# Computational redesign of a nanobody against a bacterial response regulator

The target was a two-component system response regulator from Alphaproteobacteria. Its binding site joined two unlike surfaces. One was helical, with acidic Glu19 and Asp27 set around Leu22, Ala23 and Gln26. The other was a strand, Gln32 to Leu36, that offered backbone hydrogen bonds, with basic Arg37 and Arg45 nearby. A binder therefore had to answer acid, grease and exposed backbone at once.

Target sequence: MSGAVLKILVIDESAERAEVLLAGLQDAGYHQVHHLREMTDLVPRIAAIDPDVILIDLENPNRDTVEQMFRVSREVKRPIAMFVDESDPEMTKQAIRAGASAYIIDGLRRDRIQPVVDVAISRFEAYRELEQRATDAELQLAERKVIDRAKAVLMEKRAMTEPAAYDAIRAMARAKGKRMVEVAESLLTAQELGI

The starting binder was a nanobody, numbered here sequentially along its chain.

Starting nanobody: QVQLVESGGGLAKPGGSLRLSCVATGTFIRIFRAGWYRQAPGKDRELVAEILSSGGTNYADSVKGRFTISRDDAKNAVYLQMSDLKSEDTAVYYCNINIRIEKGREYIIEPYWGQGTRVTVSS

Computed backbone of the complex, before any changes:
């Protein structure tokens, strides 16, 4: 069972608020958690930790701190939830424009940390699933194109119908214990070399 | 640095009782969610009981009403009181504790496992 054990990074300078958040994560079944108590050098530290999800508790940030977190968000390609106690309308607009995964006001200070954490993690899981599906679809398309090219070669050079060319590639793949795309690649490489 | 020391296993008769203990040792540690798992010969490891930082508990159906999990955060300890023992409770029992350690300028919370303590229930 390779069930993904999510690595959660919490960034929170307040030890008291962090303790509640960390306990809530643990009680919700998220067992691998890192906690950074300082806001310095975040991008390289985040890269070193390599978390799946980032939760940033800013409490009452000034504008410079919020803007720093948005810069971090743009450089780190991971779901980030930012939690603040209060925000003016302009900072809220900046968060949306910066593409923060979530920017949540006043709903997370106390007994609500658990539900918001669950939502942020669920959004990450959905994001990762969509990204994986897109990657798989791109790979499948690339492999199909390779096989289609190999079929076209067989159809032209060996006067095969498309079904016959497909079956020939499949038969060779079975005979060699290889995937069809591997056989197709070999056929195309041999054509390029004139052998 | 962090070690889990399990104790309290051994031989019991059907209907008997045992109390398992698991103590986390280390400098500047904090325990979070904890649980007891068991593995009988030829079977997969299964959750027996867990206790949350909040004090909430969950039990496997097979032990509900017979086993009680508890914790003592001052001692970094977790306990499993096993009563009305049955032959099917025979297994190696493992404690599993999520422990916060301090590493440089960050805290890291990870699960730790005990080495296991054998419980045998036979007449």
């Amino acid at each position: 069972m390779s069930g993904a054990v999510l690595k959660i990074l919490v960034i929170d300078e307040s030890a008291e608020r962090a303790e509640v958040l960390l306990a809530g994560l643990q009680d919700a079944g998220y067992h691998q958690v890192h906690h950074l108590r300082e806001m310095t050098d975040l991008v390289p530290r985040i890269a070193a930790i390599d978390p799946d999800v980032i939760l940033i508790d800013l409490e009452n940030p000034n504008r410079d701190t919020v803007e720093q977190m948005f810069r971090v968000s743009r450089e780190v390609k991971r779901p980030i939830a930012m939690f603040v106690d209060e925000s003016d309308p302009e900072m809220t607009k900046q968060a949306i424009r910066a593409g923060a995964s979530a920017y949540i006001i006043d709903g997370l200070r106390r007994d609500r940390i658990q539900p918001v954490v669950d939502v942020a993690i669920s959004r990450f899981e959905a994001y990762r699933e969509l990204e994986q599906r897109a990657t798989d679809a791109e790979l499948q398309l690339a492999e199909r194109k390779v096989i289609d090219r190999a079929k076209a070669v067989l159809m032209e050079k060996r006067a095969m119908t498309e079904p016959a060319a497909y079956d020939a590639i499949r038969a060779m793949a079975r005979a060699k214990g290889k995937r069809m795309v591997e056989v197709a690649e070999s056929l195309l490489t041999a054509q390029e070399l004139g052998i | 640095q962090v070690q889990l020391v399990e104790s309290g296993g051994g031989l019991a008769k059907p209907g008997g009782s045992l109390r398992l203990s698991c103590v986390a040792t280390g400098t500047f540690i904090r325990i979070f969610r904890a649980g007891w798992y068991r593995q009988a010969p030829g079977k997969d490891r299964e959750l027996v009981a867990e206790i949350l930082s909040s004090g909430g508990t969950n039990y496997a159906d097979s032990v509900k009403g017979r086993f009680t999990i508890s914790r003592d955060d001052a001692k970094n300890a977790v306990y499993l009181q096993m009563s009305d023992l049955k032959s099917e409770d025979t297994a190696v029992y493992y404690c599993n504790i999520n422990i916060r350690i301090e590493k440089g300028r960050e805290y890291i919370i990870e699960p730790y496992w005990g080495q296991g303590t054998r419980v045998t229930v036979s007449s």

In the starting model, CDR1 and CDR2 faced the helix, while the long CDR3 ran along the strand and also reached Glu19. Each round tested one or two swaps on the best design so far. Both the structures and the outcomes came from a prediction model, not from measurement, and may not reflect real binding.

## 1. Arg100 to Lys

This swap changed a CDR3 residue of the binder that formed a salt bridge with target Glu19. Predicted affinity rose, and Lys100 was carried forward. The salt bridge remained, as expected when one positive side chain replaces another. The backbone of binder Arg105 also gained a hydrogen bond to target Arg45, which may have contributed.

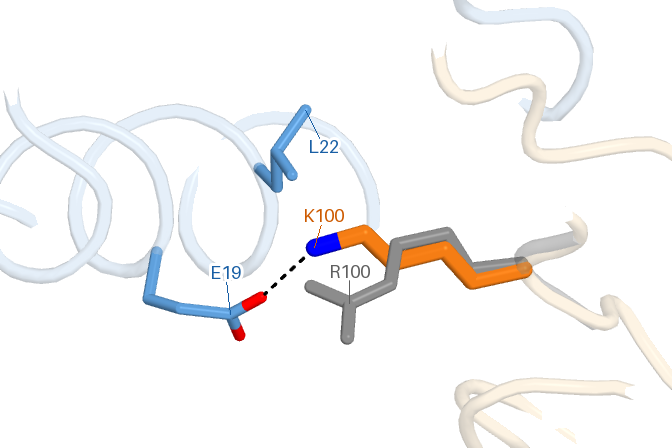
Arg100 to Lys on the binder, with the old side chain in gray, the new one in orange, and target residues Glu19 and Leu22 in blue. Each close-up shows one of several predicted models, with close polar atoms joined by dashes; the text counts only contacts that most of the models share.

## 2. Arg30 to Pro and Tyr107 to Ala

One swap fell in CDR1 and the other in CDR3. The double variant was predicted to bind much worse, and neither swap was kept. Arg30 had paired with target Glu19; Tyr107 had packed on His35 and Arg37, bonded to Arg37, and paired backbone to backbone with His35. Neither new residue was placed with confidence. Proline lacks the positive charge and alanine the large ring, so both losses may have mattered, but the round cannot separate them.

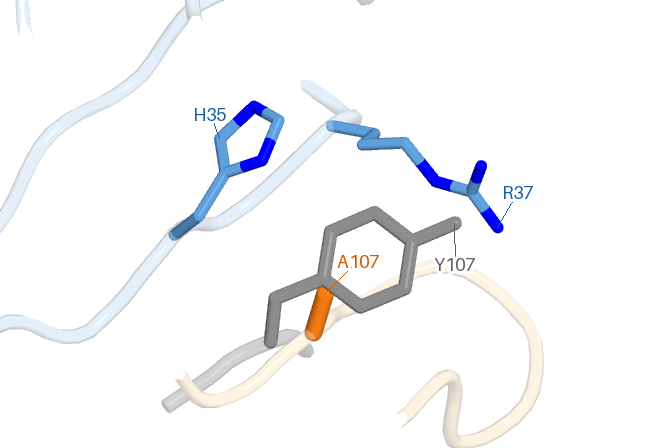
Tyr107 to Ala on the binder, shown with target residues His35 and Arg37.

## 3. Leu52 to Trp

Leu52, in CDR2, packed on target Asp27. With Trp in its place, the nanobody was a far poorer predicted binder, and Leu52 stayed. The model gave no trustworthy position for the new side chain. Trp is much bulkier than Leu, so a lack of room is a plausible reason.

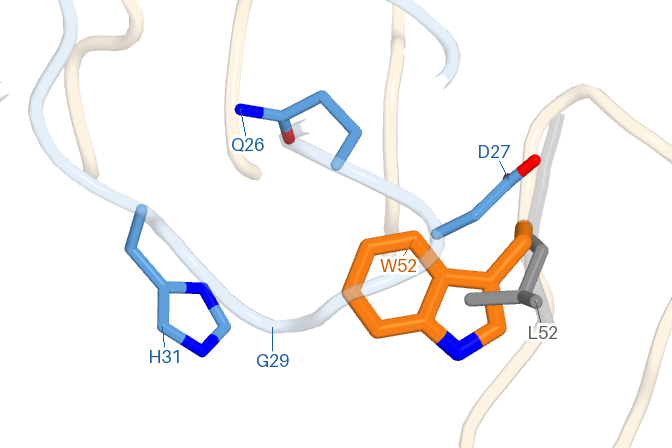
Leu52 to Trp, with the variant laid onto the earlier design's pose, beside target residues Gln26, Asp27, Gly29 and His31.

## 4. Phe32 to Tyr and Ser53 to Thr

These swaps altered CDR1 and CDR2, both facing the target's helix. The pair was favored by the calculation, and both became part of the best design so far. Tyr32 kept Phe32's packing on Leu22, Ala23 and Gln26 and added a hydrogen bond to Glu19. Ser53 had made only slight contact with Arg110, whereas the backbone of Thr53 bonded to Asp27. Tyr's added hydroxyl suits a site that is greasy with an acidic neighbor, though the gain cannot be assigned to either swap alone.

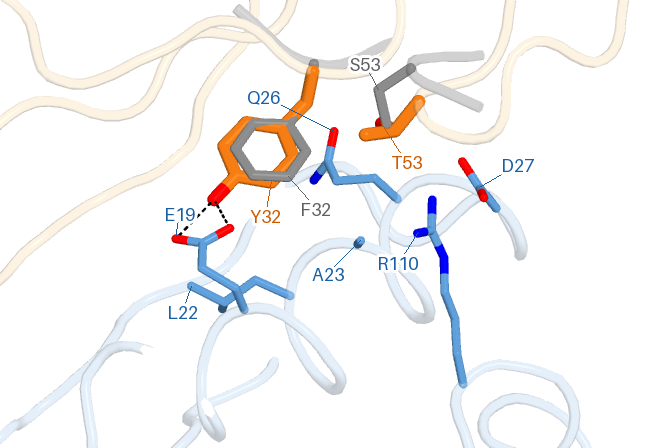
Phe32 to Tyr and Ser53 to Thr on the binder, near target residues Glu19, Leu22, Ala23, Gln26, Asp27 and Arg110.

## 5. Ile108 to Phe

Ile108 sat in CDR3 against target His34. Predicted affinity fell sharply with Phe, and Ile108 was retained. The contacts explain little of this: Phe108 still packed on His34, and Thr53 and Glu106 even gained contacts, although Arg105 lost its backbone bond to Arg45. The larger, stiffer ring may simply have fitted less well.

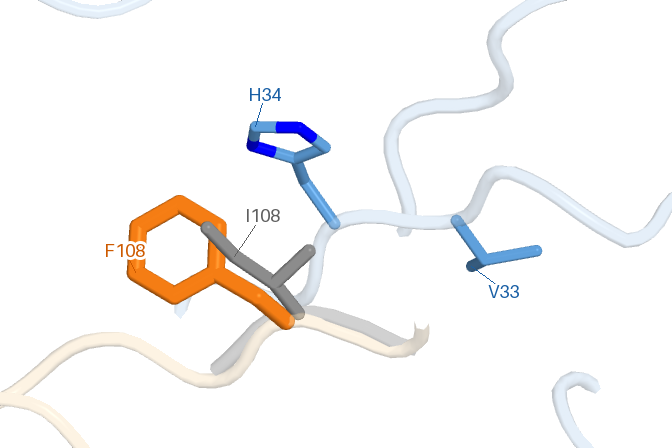
Ile108 to Phe on the binder, with target residues Val33 and His34.

## 6. Ser54 to Arg

In CDR2, Ser54 bonded to target Asp27 through both its backbone and its side chain. The swap left predicted affinity essentially unchanged, so Ser54 stayed. Arg54 kept the backbone bond, lost the side-chain bond, and packed on Ala23. Thr53 gained contacts with Ala23 and Asp27, while Tyr107 lost its bond to Arg37. These gains and losses may have roughly offset one another.

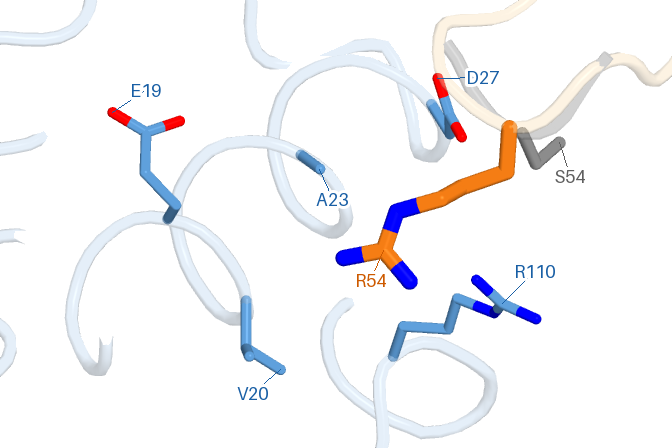
Ser54 to Arg on the binder, with target residues Glu19, Val20, Ala23, Asp27 and Arg110.

## 7. Glu106 to Val and Ile108 to Met

Both swaps lay in the part of CDR3 that follows the target strand. Together they made no clear difference to predicted affinity, and neither was adopted. Val106 gave up Glu106's hydrogen bond to His34 but packed on His34, Leu36 and Ile49; Met108 still packed on His34. Greasy contact may have made up for the lost polar one, although binder Glu110 also gained bonds to Gln32 and His34.

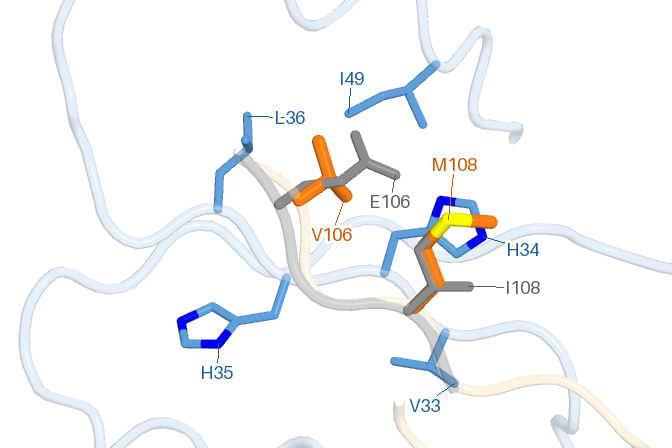
Glu106 to Val and Ile108 to Met on the binder, with target residues Val33, His34, His35, Leu36 and Ile49.

## 8. Tyr32 to His

This swap returned to CDR1, where Tyr32 bonded to target Glu19 and packed on Leu22, Ala23 and Gln26. The His variant was expected to be a much weaker binder, and Tyr32 was kept. His32 had no reliable placement. Its smaller, more polar ring probably covers the greasy patch less well.

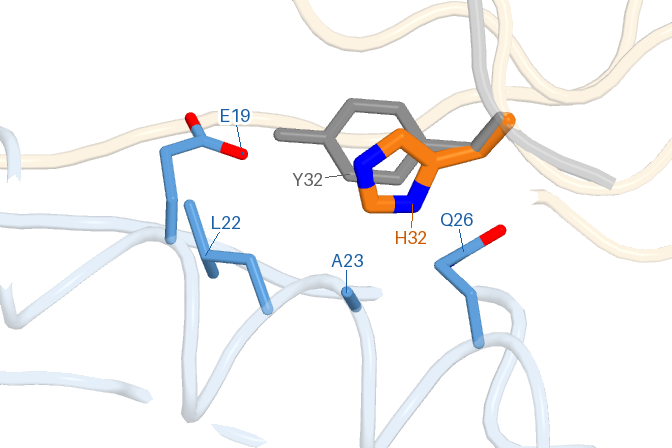
Tyr32 to His, with the variant laid onto the earlier design's pose, near target residues Glu19, Leu22, Ala23 and Gln26.

## 9. Arg30 to Leu and Lys100 to His

Here both binder residues that formed salt bridges with target Glu19 were replaced. The calculation strongly disfavored the result, and Arg30 and Lys100 remained. Neither replacement was confidently positioned. Leu is uncharged and His is usually mostly neutral near physiological pH, so weaker pairing with Glu19 is a likely reason, but the separate effects are unknown.

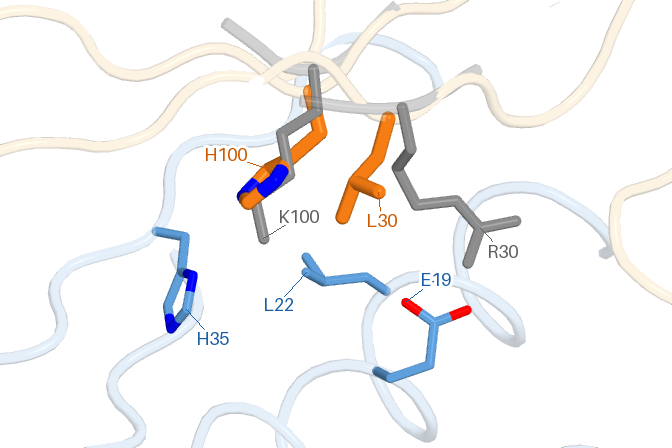
Arg30 to Leu and Lys100 to His on the binder, with target residues Glu19, Leu22 and His35.

## 10. Ile29 to Asp and Glu110 to Tyr

Ile29, in CDR1, had no steady contact with the target, and Glu110, in CDR3, only grazed His31. Even so, the double swap was predicted to bind far worse, and both original residues stayed. Asp29 also made no steady contact, while Tyr110 gained packing on Gln32. The contacts do not account for the drop, nor show which swap caused it.

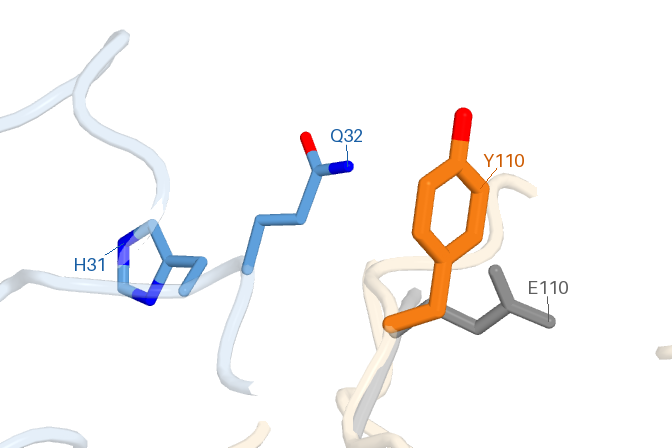
Glu110 to Tyr on the binder, with target residues His31 and Gln32.

## 11. Tyr32 to Asp

The CDR1 tyrosine was tested again, this time with an acid. Asp made the nanobody a far poorer predicted binder, and Tyr32 held its place. The new residue could not be placed reliably. Asp lacks an aromatic ring and would bring negative charge close to Glu19, a poor match on both counts.

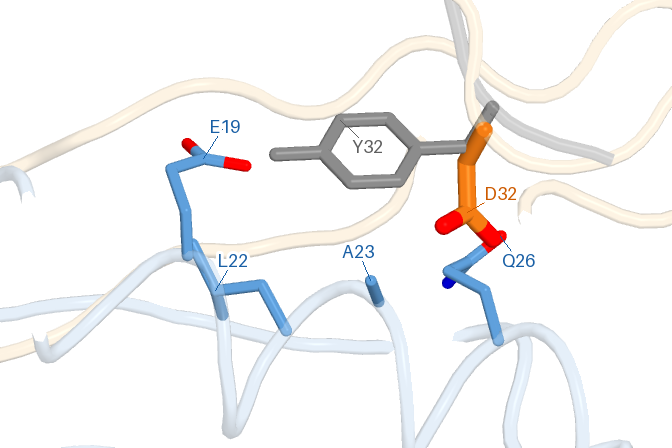
Tyr32 to Asp, with the variant laid onto the earlier design's pose, near target residues Glu19, Leu22, Ala23 and Gln26.

## 12. Lys100 to Trp

Lys100 paired with target Glu19 and packed on Leu22. Replacing it with Trp cut predicted affinity severely, so Lys100 was retained. Trp100 lost the salt bridge and touched Leu22 and His35 only lightly. New packing by Tyr32 on Glu19 and by Arg105 on Arg45 evidently did not compensate. The loss of positive charge beside an acid is the simplest explanation.

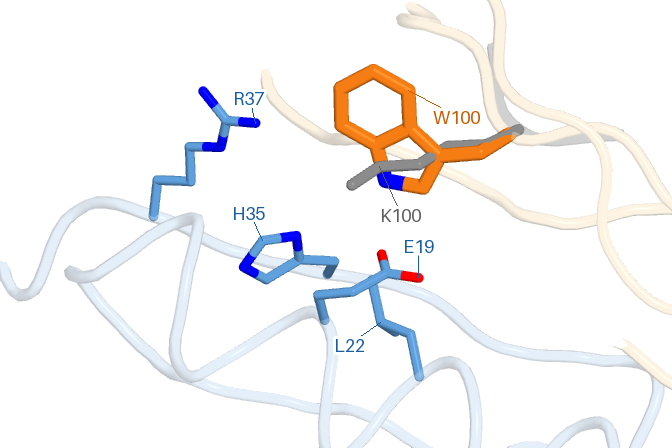
Lys100 to Trp on the binder, with target residues Glu19, Leu22, His35 and Arg37.

## 13. Arg105 to Phe and Ile109 to Ser

Both swaps were in CDR3. The pair was predicted to bind better, and Phe105 and Ser109 joined the best design so far. Arg105 had placed its positive charge close to target Arg45; Phe105 instead packed on Leu36, Arg45 and Ile49. Ser109 gave up Ile109's packing on Leu22 and Val33 but kept the backbone pairing with Val33. Removing the like charge and adding greasy contact may have helped, though Ser109's share cannot be isolated.

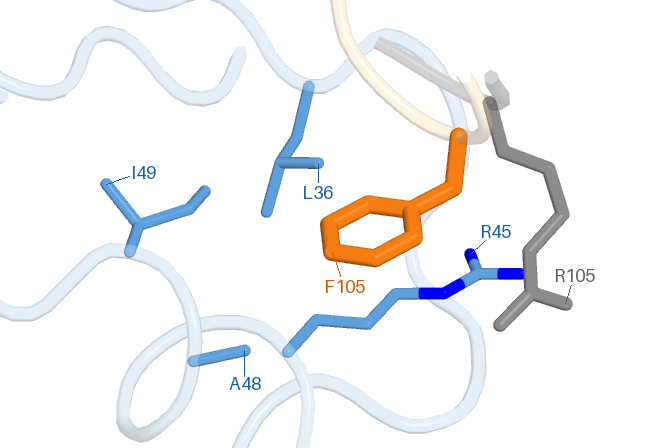
Arg105 to Phe on the binder, with target residues Leu36, Arg45, Ala48 and Ile49.

## 14. Tyr32 to Asn and Thr53 to Tyr

These swaps changed CDR1 and CDR2 together. Predicted affinity dropped steeply, and both residues were left as they were. Tyr32 had packed along the helix and bonded to Glu19; Thr53 had packed on Ala23 and bonded to Asp27. Neither replacement was placed with confidence. Asn has no ring to cover the greasy patch, and Tyr is much larger than Thr, but the two effects cannot be told apart.

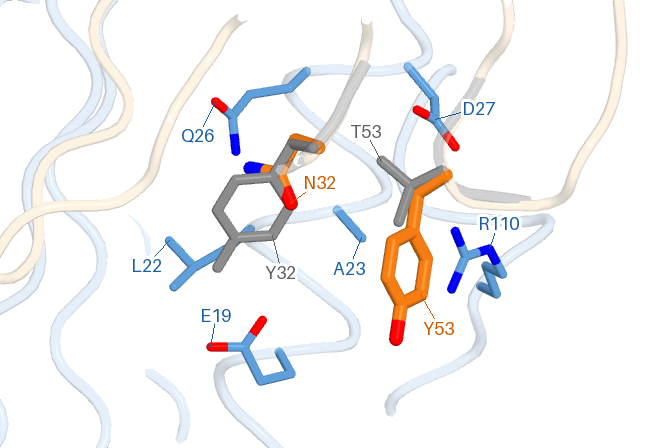
Tyr32 to Asn and Thr53 to Tyr, with the variant laid onto the earlier design's pose, near target residues Glu19, Leu22, Ala23, Gln26, Asp27 and Arg110.

## 15. Phe105 to Tyr and Ile108 to Arg

The last round altered two CDR3 residues, one packed on Leu36, Arg45 and Ile49 and the other on His34. The variant was expected to be a much weaker binder, and neither swap was kept. Both new side chains lacked a dependable position. Each adds polarity where the contacts had been largely greasy, and Arg also adds charge and length, but the blame cannot be divided.

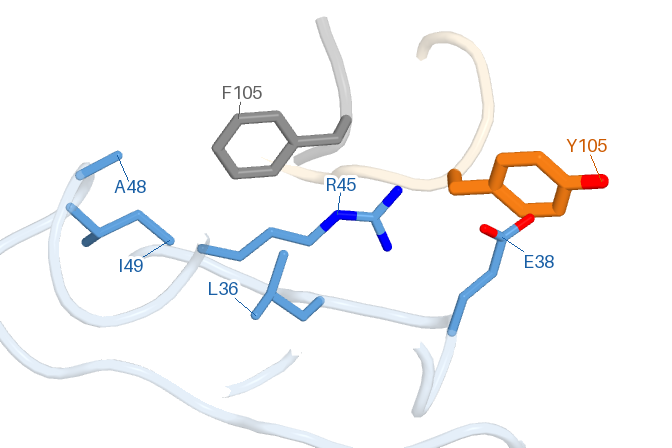
Phe105 to Tyr, with the variant laid onto the earlier design's pose, near target residues Leu36, Glu38, Arg45, Ala48 and Ile49.

## The final design

The overall best was the design from round 13, which carried Tyr32, Thr53, Lys100, Phe105 and Ser109. Its predicted affinity was far above that of the starting nanobody.

Final nanobody: QVQLVESGGGLAKPGGSLRLSCVATGTFIRIYRAGWYRQAPGKDRELVAEILTSGGTNYADSVKGRFTISRDDAKNAVYLQMSDLKSEDTAVYYCNINIKIEKGFEYISEPYWGQGTRVTVSS

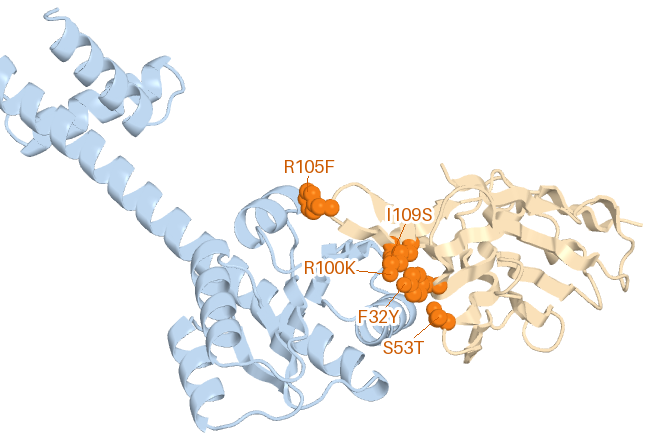
The whole final complex, with the target in pale blue, the binder in pale orange, and the side chains that differ from the start as orange spheres.

## What this target wants from a binder

The predictions favored positive charge facing Glu19. Lys100 did better than Arg there, and Trp did much worse; Arg30 probably plays a similar part, although it was only ever replaced alongside another residue. Position 32 favored an aromatic ring that covers Leu22, Ala23 and Gln26, with a hydroxyl near Glu19. His and Asp both failed there in the predictions, and Asn did so in a paired swap.

Around Asp27, the predictions favored compact residues at 52 and 53: Leu52 over Trp, and Thr53, with less certainty, in paired swaps. Position 54 tolerated Arg. Along the strand, backbone pairing by residues 107 and 109 ran through the interface, and Tyr107 probably adds useful packing. Position 108 favored Ile over Phe, appeared to tolerate Met, and may not suit Arg. Position 106 seemed to accept either a polar or a greasy side chain. Near Leu36, Arg45 and Ile49, a greasy aromatic at 105 looked better than a positive charge, again from paired swaps.

What the predictions advise against is losing the positive charge near Glu19, putting an acid at position 32, and forcing bulk into the tight positions 52 and 108. Contacts alone were an incomplete guide, since some variants kept or gained them and still fared badly.